Q: The target is an ABC-type dipeptide transporter from Pseudomonadota, with this sequence: MTTMPILDIQNLTIAFQQNGQQRVVVENLSLSIAKGETLALVGESGSGKSVTALSVLRLLPSPPVVYTSGDILFNGESLLNADEKILRQHRGNSISMIFQEPMVSLNPLHQIEKQLSEVLIIHRGMRKEAARGEILDVLDRVGLRDAQKRLNAYPHQLSGGERQRVMIAMAILTKPSLLIADEPTTALDVSVQAQILTLLKELKQEMNMSLLFITHNLNIVRKLADNVAVMCQGKCVEQNQRDRLFNQPQHPYTQKLLDSEPSGRAIPLAESSGNLLEIKI

The starting design is a 63-residue minibinder: MDEFIEYYKDEIKEFLEKLLNGDEEKVYESFSSDKIIMFFMLLKEAYGFTGNPDNIKEVLERL

This is the structural model for those sequences.
Amino acid sequence: MTTMPILDIQNLTIAFQQNGQQRVVVENLSLSIAKGETLALVGESGSGKSVTALSVLRLLPSPPVVYTSGDILFNGESLLNADEKILRQHRGNSISMIFQEPMVSLNPLHQIEKQLSEVLIIHRGMRKEAARGEILDVLDRVGLRDAQKRLNAYPHQLSGGERQRVMIAMAILTKPSLLIADEPTTALDVSVQAQILTLLKELKQEMNMSLLFITHNLNIVRKLADNVAVMCQGKCVEQNQRDRLFNQPQHPYTQKLLDSEPSGRAIPLAESSGNLLEIKI
Amino acid sequence: MDEFIEYYKDEIKEFLEKLLNGDEEKVYESFSSDKIIMFFMLLKEAYGFTGNPDNIKEVLERL
Repeated sequence: MTTMPILDIQNLTIAFQQNGQQRVVVENLSLSIAKGETLALVGESGSGKSVTALSVLRLLPSPPVVYTSGDILFNGESLLNADEKILRQHRGNSISMIFQEPMVSLNPLHQIEKQLSEVLIIHRGMRKEAARGEILDVLDRVGLRDAQKRLNAYPHQLSGGERQRVMIAMAILTKPSLLIADEPTTALDVSVQAQILTLLKELKQEMNMSLLFITHNLNIVRKLADNVAVMCQGKCVEQNQRDRLFNQPQHPYTQKLLDSEPSGRAIPLAESSGNLLEIKI
Repeated sequence: MDEFIEYYKDEIKEFLEKLLNGDEEKVYESFSSDKIIMFFMLLKEAYGFTGNPDNIKEVLERL
């Protein structure tokens, strides 16, 4: 028997419904993530990536959203049919999210320690003293310098890179089985991007965590993904193992995305268009 | 995606105006964390939203 996937989206159709009219925004989507696997979800603006990610934790209000067909299974249990109490127990615990902008998850009204400790106290029943120890360990693991002095800081007292690392720390405190990462490096400079990507790869391996990685950056996909799903206008038009997708793209849309990517990989002159055959003219 | 943005247009304008004014605390007072997550992700997909001030102004003009 094949191992059950940790996330299994089955023939999912998501529509926006208002005034008796439906507009389909995700159509008949099937994709899955094996335990410990990284799936990259790629596509242009309006492709349905964000709607798909939001639907996993039912963060799209109903109404106006309707799930007209299909299901989303987490460890074999439906998230679409779960009651709200069960779903809230997954959010920030077994399924965590990180975002392009840390203010999305870091509450400016609370000190760093307060926000991080609430996650452990609520989901693990930890005493405040024990929670501090785990918080310091995780903040050190994500590379936050001088973490003990940062515990009493508010988010605005941290640099952008420090806020990014605190957001990641908060998301992994509960050792989630699935991390949904929405363009977590896009706002960072190139050297910091590389550090965060290396950190995510290491954390994924250490924790045997599964990753749903939403990005338009194909270089990140090359480095992190095991499998890639390409979305266009609400549909998955192609999915494959990373290397096969990059070496043998089948769908014209995928080919177009890959042709426009500045990969840094040199194309052998003999395999290019006929212009290169004229070198010794 | 534009239909989501239009459906929530008034709330999204309020969200963006508070962000532009540097009033992050007022954002958390006015909106649940779930709604903040949704607005950011939908605006990112629809407009390439980044949350920085020039981008906030651009998105406000497109609403």

Where does it sit?

A: Binder helix 1 lies against target Phe16, Gln18 and Pro64, and helix 2 against the stretch from target Met103 to Leu109. Helix 3 covers target Leu54, Phe99 and Val104, and reaches the target's Gly46 loop and acidic Asp182. All structures and binding effects here are computed, with no experimental measurement behind them. Each candidate is compared with the template, the best design so far.

Q: What happens to binding when binder isoleucine 37 goes to leucine?

A: It likely stays put, so the template stands. In helix 3, Ile37 rests on target Phe99 and Val104. Leucine keeps Phe99 and trades Val104 for target Leu54 and Leu59, apparently an even hydrophobic exchange, although binder Asp34 loses its salt bridge to target Arg91.

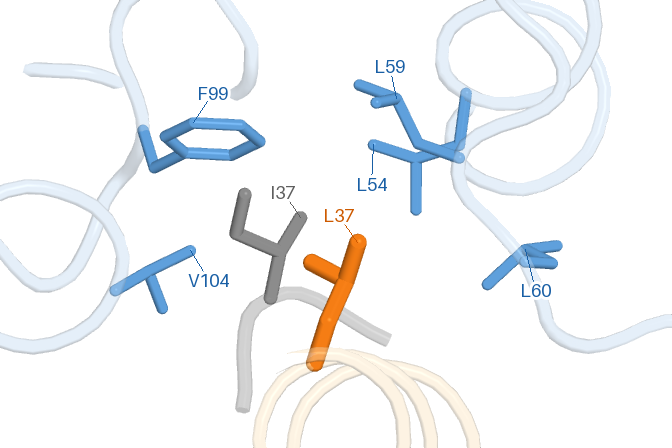
Isoleucine 37 (gray) to leucine (orange), with target Leu54, Leu59, Phe99 and Val104 in blue. The close-ups each come from a single predicted structure, whose polar contacts are dashed; the discussion ignores those that don't recur across predictions.

Q: Which direction does affinity move with isoleucine 36 to tyrosine?

A: Downward, by prediction. Ile36 in helix 3 only grazes target Val104, while tyrosine lies against both Val104 and Met103. However, binder Leu19 loses target Met103, and binder Glu24 and Asp34 also lose contacts. The larger ring may gain its place at its neighbors' expense.

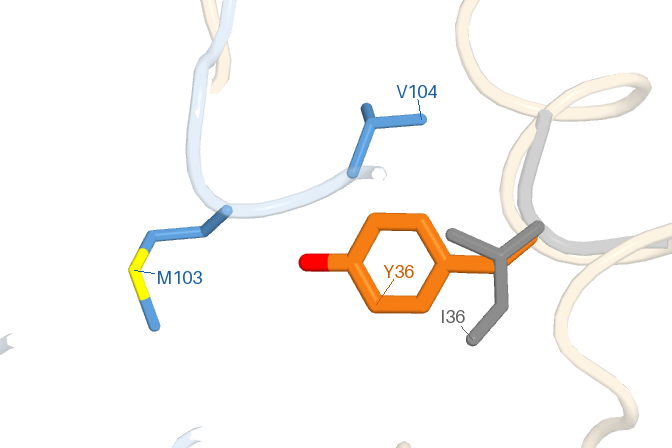
Isoleucine 36 to tyrosine, with target Met103 and Val104.

Q: Would you expect aspartate 2 to histidine to loosen the binder's hold?

A: No, the modelled hold is about the same. Neither side chain makes lasting contact with the target from this early position in helix 1, which probably explains the tolerance.

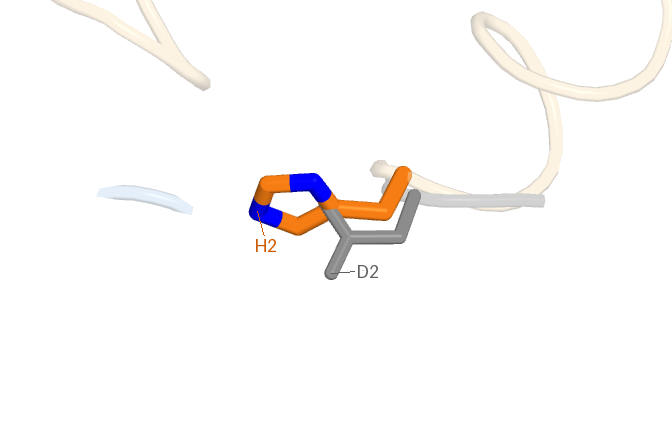
Aspartate 2 to histidine, with no target residue near enough to show.

Q: Would lysine 44 to tyrosine help or hurt?

A: It is predicted to hurt. Lys44 in helix 3 forms salt bridges with target Asp182 and Glu183. Tyrosine instead touches target Gln100 and hydrogen-bonds to His216, which seems poor compensation for removing a positive charge from an acidic patch.

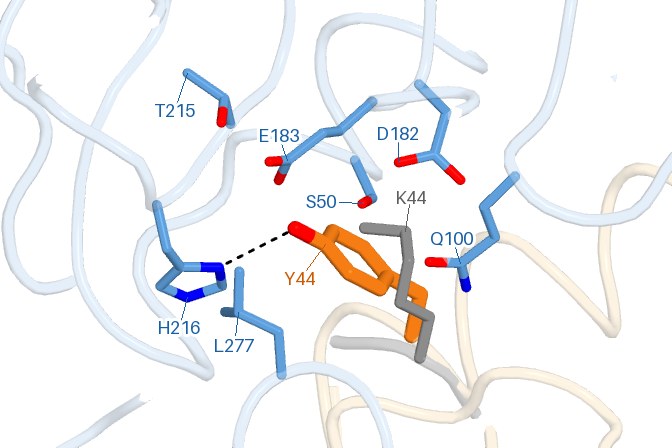
Lysine 44 to tyrosine, with target Gln100, Asp182, Glu183 and His216.

Q: How would binding shift with glutamate 25 to valine?

A: It would probably not shift. Glu25 in helix 2 leans on target Leu109, and valine adds Pro108. Meanwhile binder Tyr28 loses its hydrogen bond to the backbone of target Leu106, perhaps cancelling the gain.

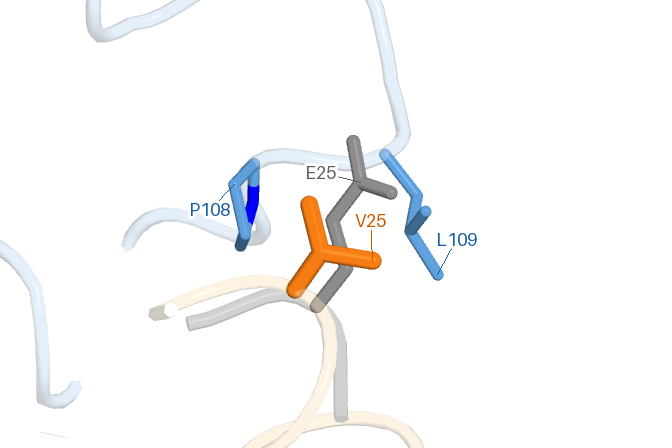
Glutamate 25 to valine, with target Pro108 and Leu109.

Q: How do you rate phenylalanine 40 to methionine?

A: Harmful, most likely. From helix 3, Phe40 covers target Gln100, Glu101 and Val104. Methionine loses Gln100, suggesting that a slim, flexible chain fills this space less well than a broad ring.

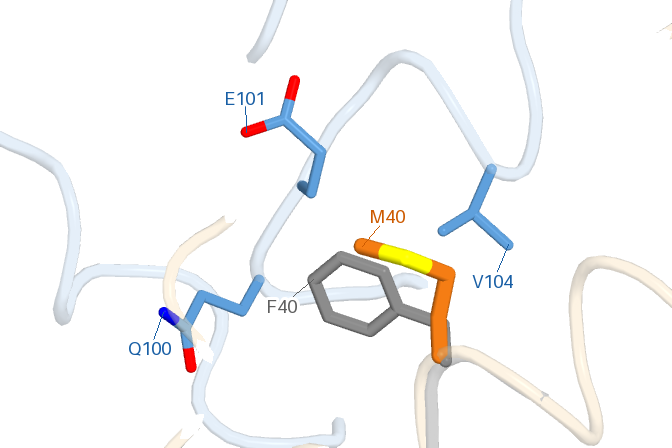
Phenylalanine 40 to methionine, with target Gln100, Glu101 and Val104.

Q: What happens to binding in the glutamate 29 to valine candidate?

A: It likely stays level. Either residue only brushes target Leu109 from helix 2, so the hydrophobic replacement seems to have little to bury against. The starting design is still the template.

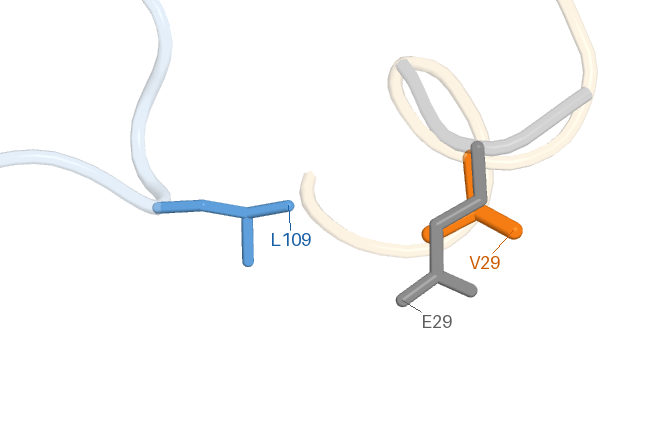
Glutamate 29 to valine, with target Leu109.

Q: Which way does affinity move with phenylalanine 4 to methionine?

A: Upward, by prediction, and this candidate becomes the template. Phe4 in helix 1 touches target Phe16, Val25 and Val65, whereas methionine meets Phe16, Gln18 and Pro64. Binder Tyr8, Glu24 and Asp34 gain contacts with target Pro64, Met103 and Pro61 respectively, while binder Glu3 and Tyr7 leave target Phe16. The flexible chain may let the helix settle more comfortably.

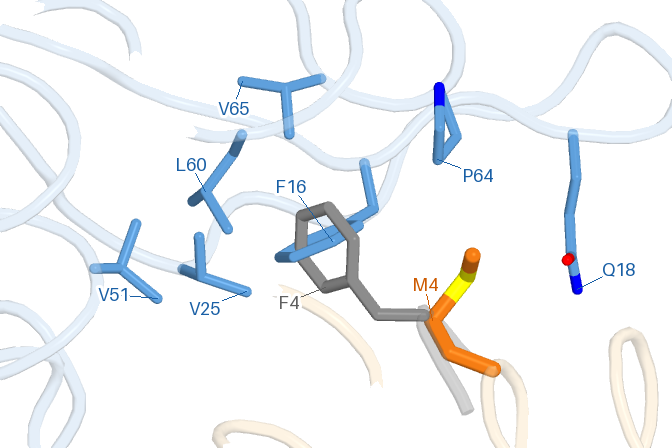
Phenylalanine 4 to methionine, with target Phe16, Gln18, Val25, Pro64 and Val65.

Q: Would glutamate 3 to glutamine loosen the new template's hold?

A: No, the expected hold is essentially unchanged, and Glu3 stays. This helix 1 residue now only skims target Gln18 and Arg23. Glutamine hydrogen-bonds to Arg23, but a neutral amide may offer no more than a loosely placed opposite charge.

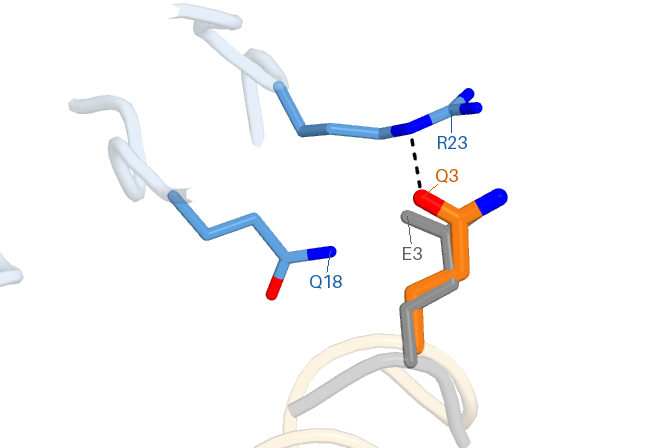
Glutamate 3 to glutamine, with target Gln18 and Arg23.

Q: Would glutamate 45 to aspartate help or hurt?

A: It is predicted to hurt badly. Glu45 in helix 3 hydrogen-bonds to target Ser50 and the backbone of Gly46. Aspartate keeps the Gly46 bond and gains a salt bridge to target Lys49, but loses the Ser50 bond. Binder Met4 and Tyr8 also come off target Pro64, so the shorter chain may reach the loop only by disturbing the fit elsewhere.

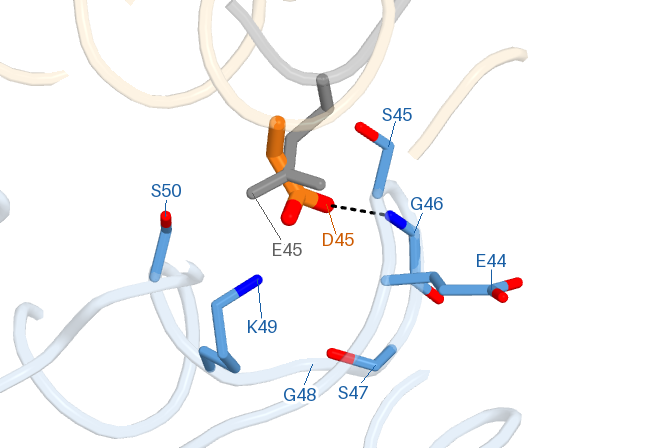
Glutamate 45 to aspartate, with target Ser45, Gly46, Lys49 and Ser50.

Q: How would binding shift if the binder took on glutamate 25 to isoleucine?

A: It would likely weaken sharply. Both residues rest against target Leu109, and no other contact changes. The contacts do not explain this result, especially as the similar valine is tolerated in the earlier template.

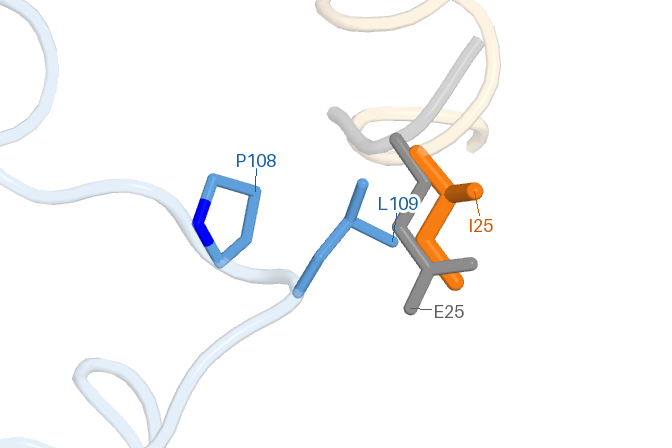
Glutamate 25 to isoleucine, with target Pro108 and Leu109.

Q: Rate glycine 51 to tyrosine as a mutation.

A: Beneficial, most likely, and it joins Met4 in the template. Gly51, in the loop after helix 3, has no persistent target contact. Tyrosine lies against target Glu101 and hydrogen-bonds to it through its own backbone. The ring adds contact surface, and replacing glycine may also steady the loop.

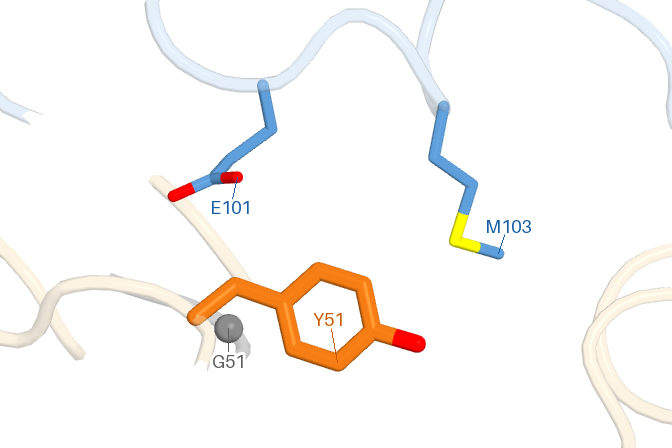
Glycine 51 to tyrosine, with target Glu101 and Met103.

Q: What happens to binding with phenylalanine 40 to tyrosine?

A: It likely drops a long way. Phe40 now sits on target Glu101, Met103 and Val104, and tyrosine exchanges Met103 for Phe99. The binder moves on the target, and its Met4, Tyr8 and Leu19 lose contacts while its Tyr7 and Asp34 gain some. The added hydroxyl may be hard to accommodate in this largely nonpolar spot.

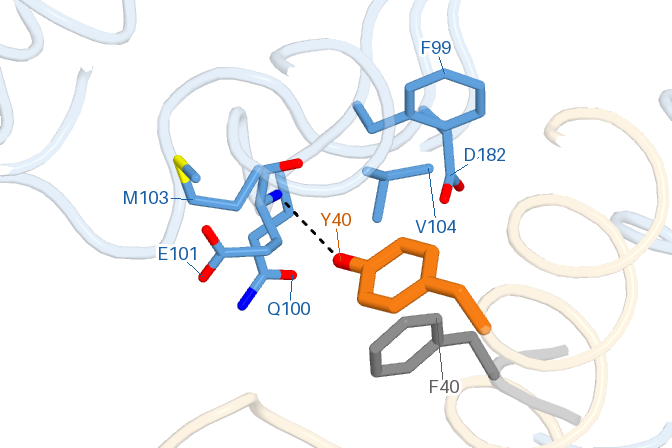
Phenylalanine 40 to tyrosine, with target Phe99, Glu101, Met103 and Val104.

Q: Which direction does affinity take with glutamate 25 to tyrosine?

A: Predicted affinity stays about where it is. In this template Glu25 touches target Pro108 and Leu109. Tyrosine keeps only Leu109, so the ring seems to find nothing extra to hold.

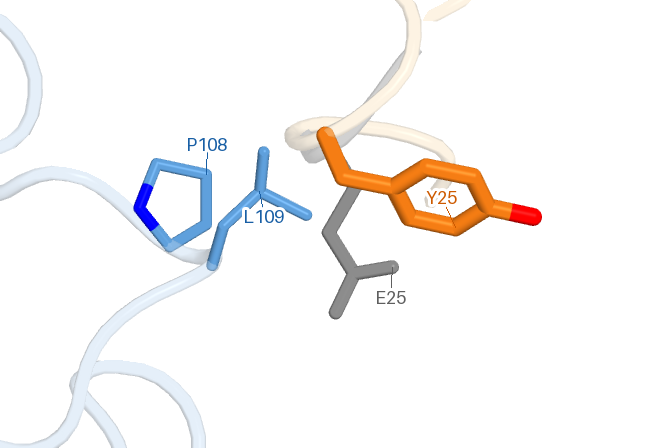
Glutamate 25 to tyrosine, with target Pro108 and Leu109.

Q: Would you expect tyrosine 7 to methionine to loosen the hold?

A: No, the computed hold is much the same, and Tyr7 stays. From helix 1, it both leans on target Gln18 and hydrogen-bonds to it. Methionine keeps the contact without the bond, suggesting that this bond contributes little.

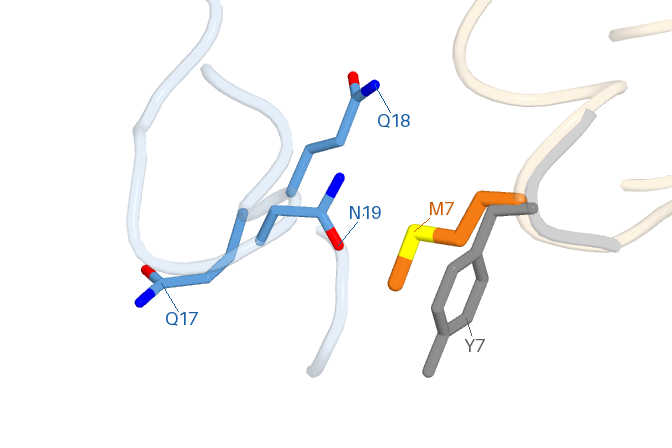
Tyrosine 7 to methionine, with target Gln17, Gln18 and Asn19.

Q: How would binding shift with glutamate 25 to arginine?

A: Probably very little, so the template stands. Arginine lies along target Pro108 and Leu109 just as glutamate does. Those partners are nonpolar, which may be why reversing the charge hardly matters.

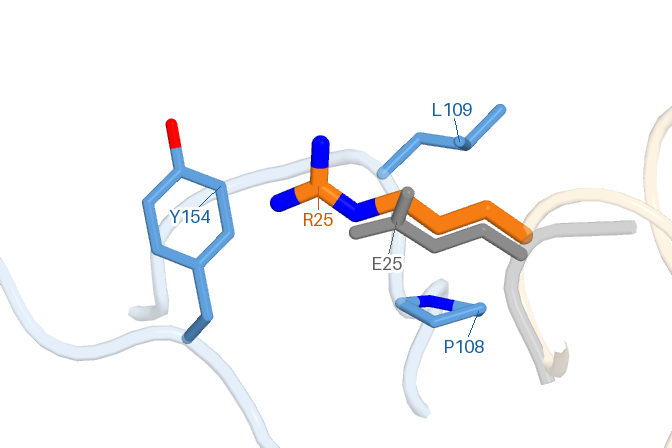
Glutamate 25 to arginine, with target Pro108, Leu109 and Tyr154.

Q: Which design is best overall?

A: The one carrying phenylalanine 4 to methionine and glycine 51 to tyrosine. It is predicted to bind far better than the start, and its interface is modelled with confidence.

Its sequence is: MDEMIEYYKDEIKEFLEKLLNGDEEKVYESFSSDKIIMFFMLLKEAYGFTYNPDNIKEVLERL

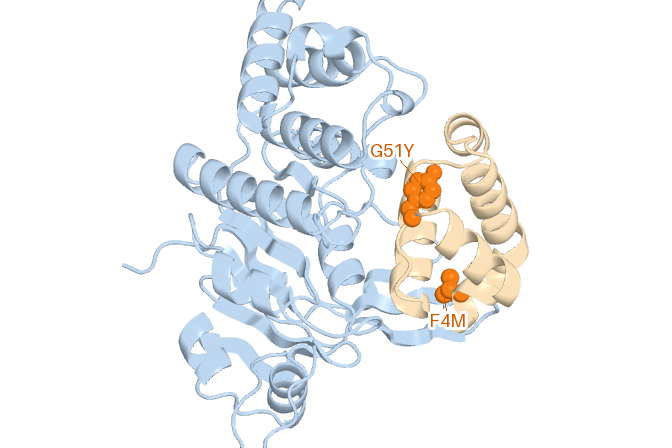
The final complex, with the target pale blue, the binder pale orange and binder Met4 and Tyr51 as orange spheres.

Q: What does this target want from a binder?

A: The predictions favor a helix 3 that combines nonpolar packing with well-placed charges. That means phenylalanine at binder position 40 against target Met103 and Val104, lysine at 44 beside target Asp182, and glutamate at 45, long enough to bond with both target Gly46 and Ser50. Either isoleucine or leucine serves at 37. Around that core, they favor flexible methionine at 4, among target Phe16, Gln18 and Pro64, and tyrosine at 51 against target Glu101. Binder Tyr28, Met38 and Met41 also line the interface, though no candidate tests them.

Binder positions 2, 3, 7 and 29 accept the mutations tried without predicted gain. Position 25 accepts valine, tyrosine and arginine, but isoleucine fares much worse for no evident reason. The predictions also argue against tyrosine at 36 or 44, methionine at 40 and, most strongly, adding a hydroxyl to Phe40 or shortening Glu45. Several of these make new contacts while established ones disappear, so a mutation is best judged across the whole interface.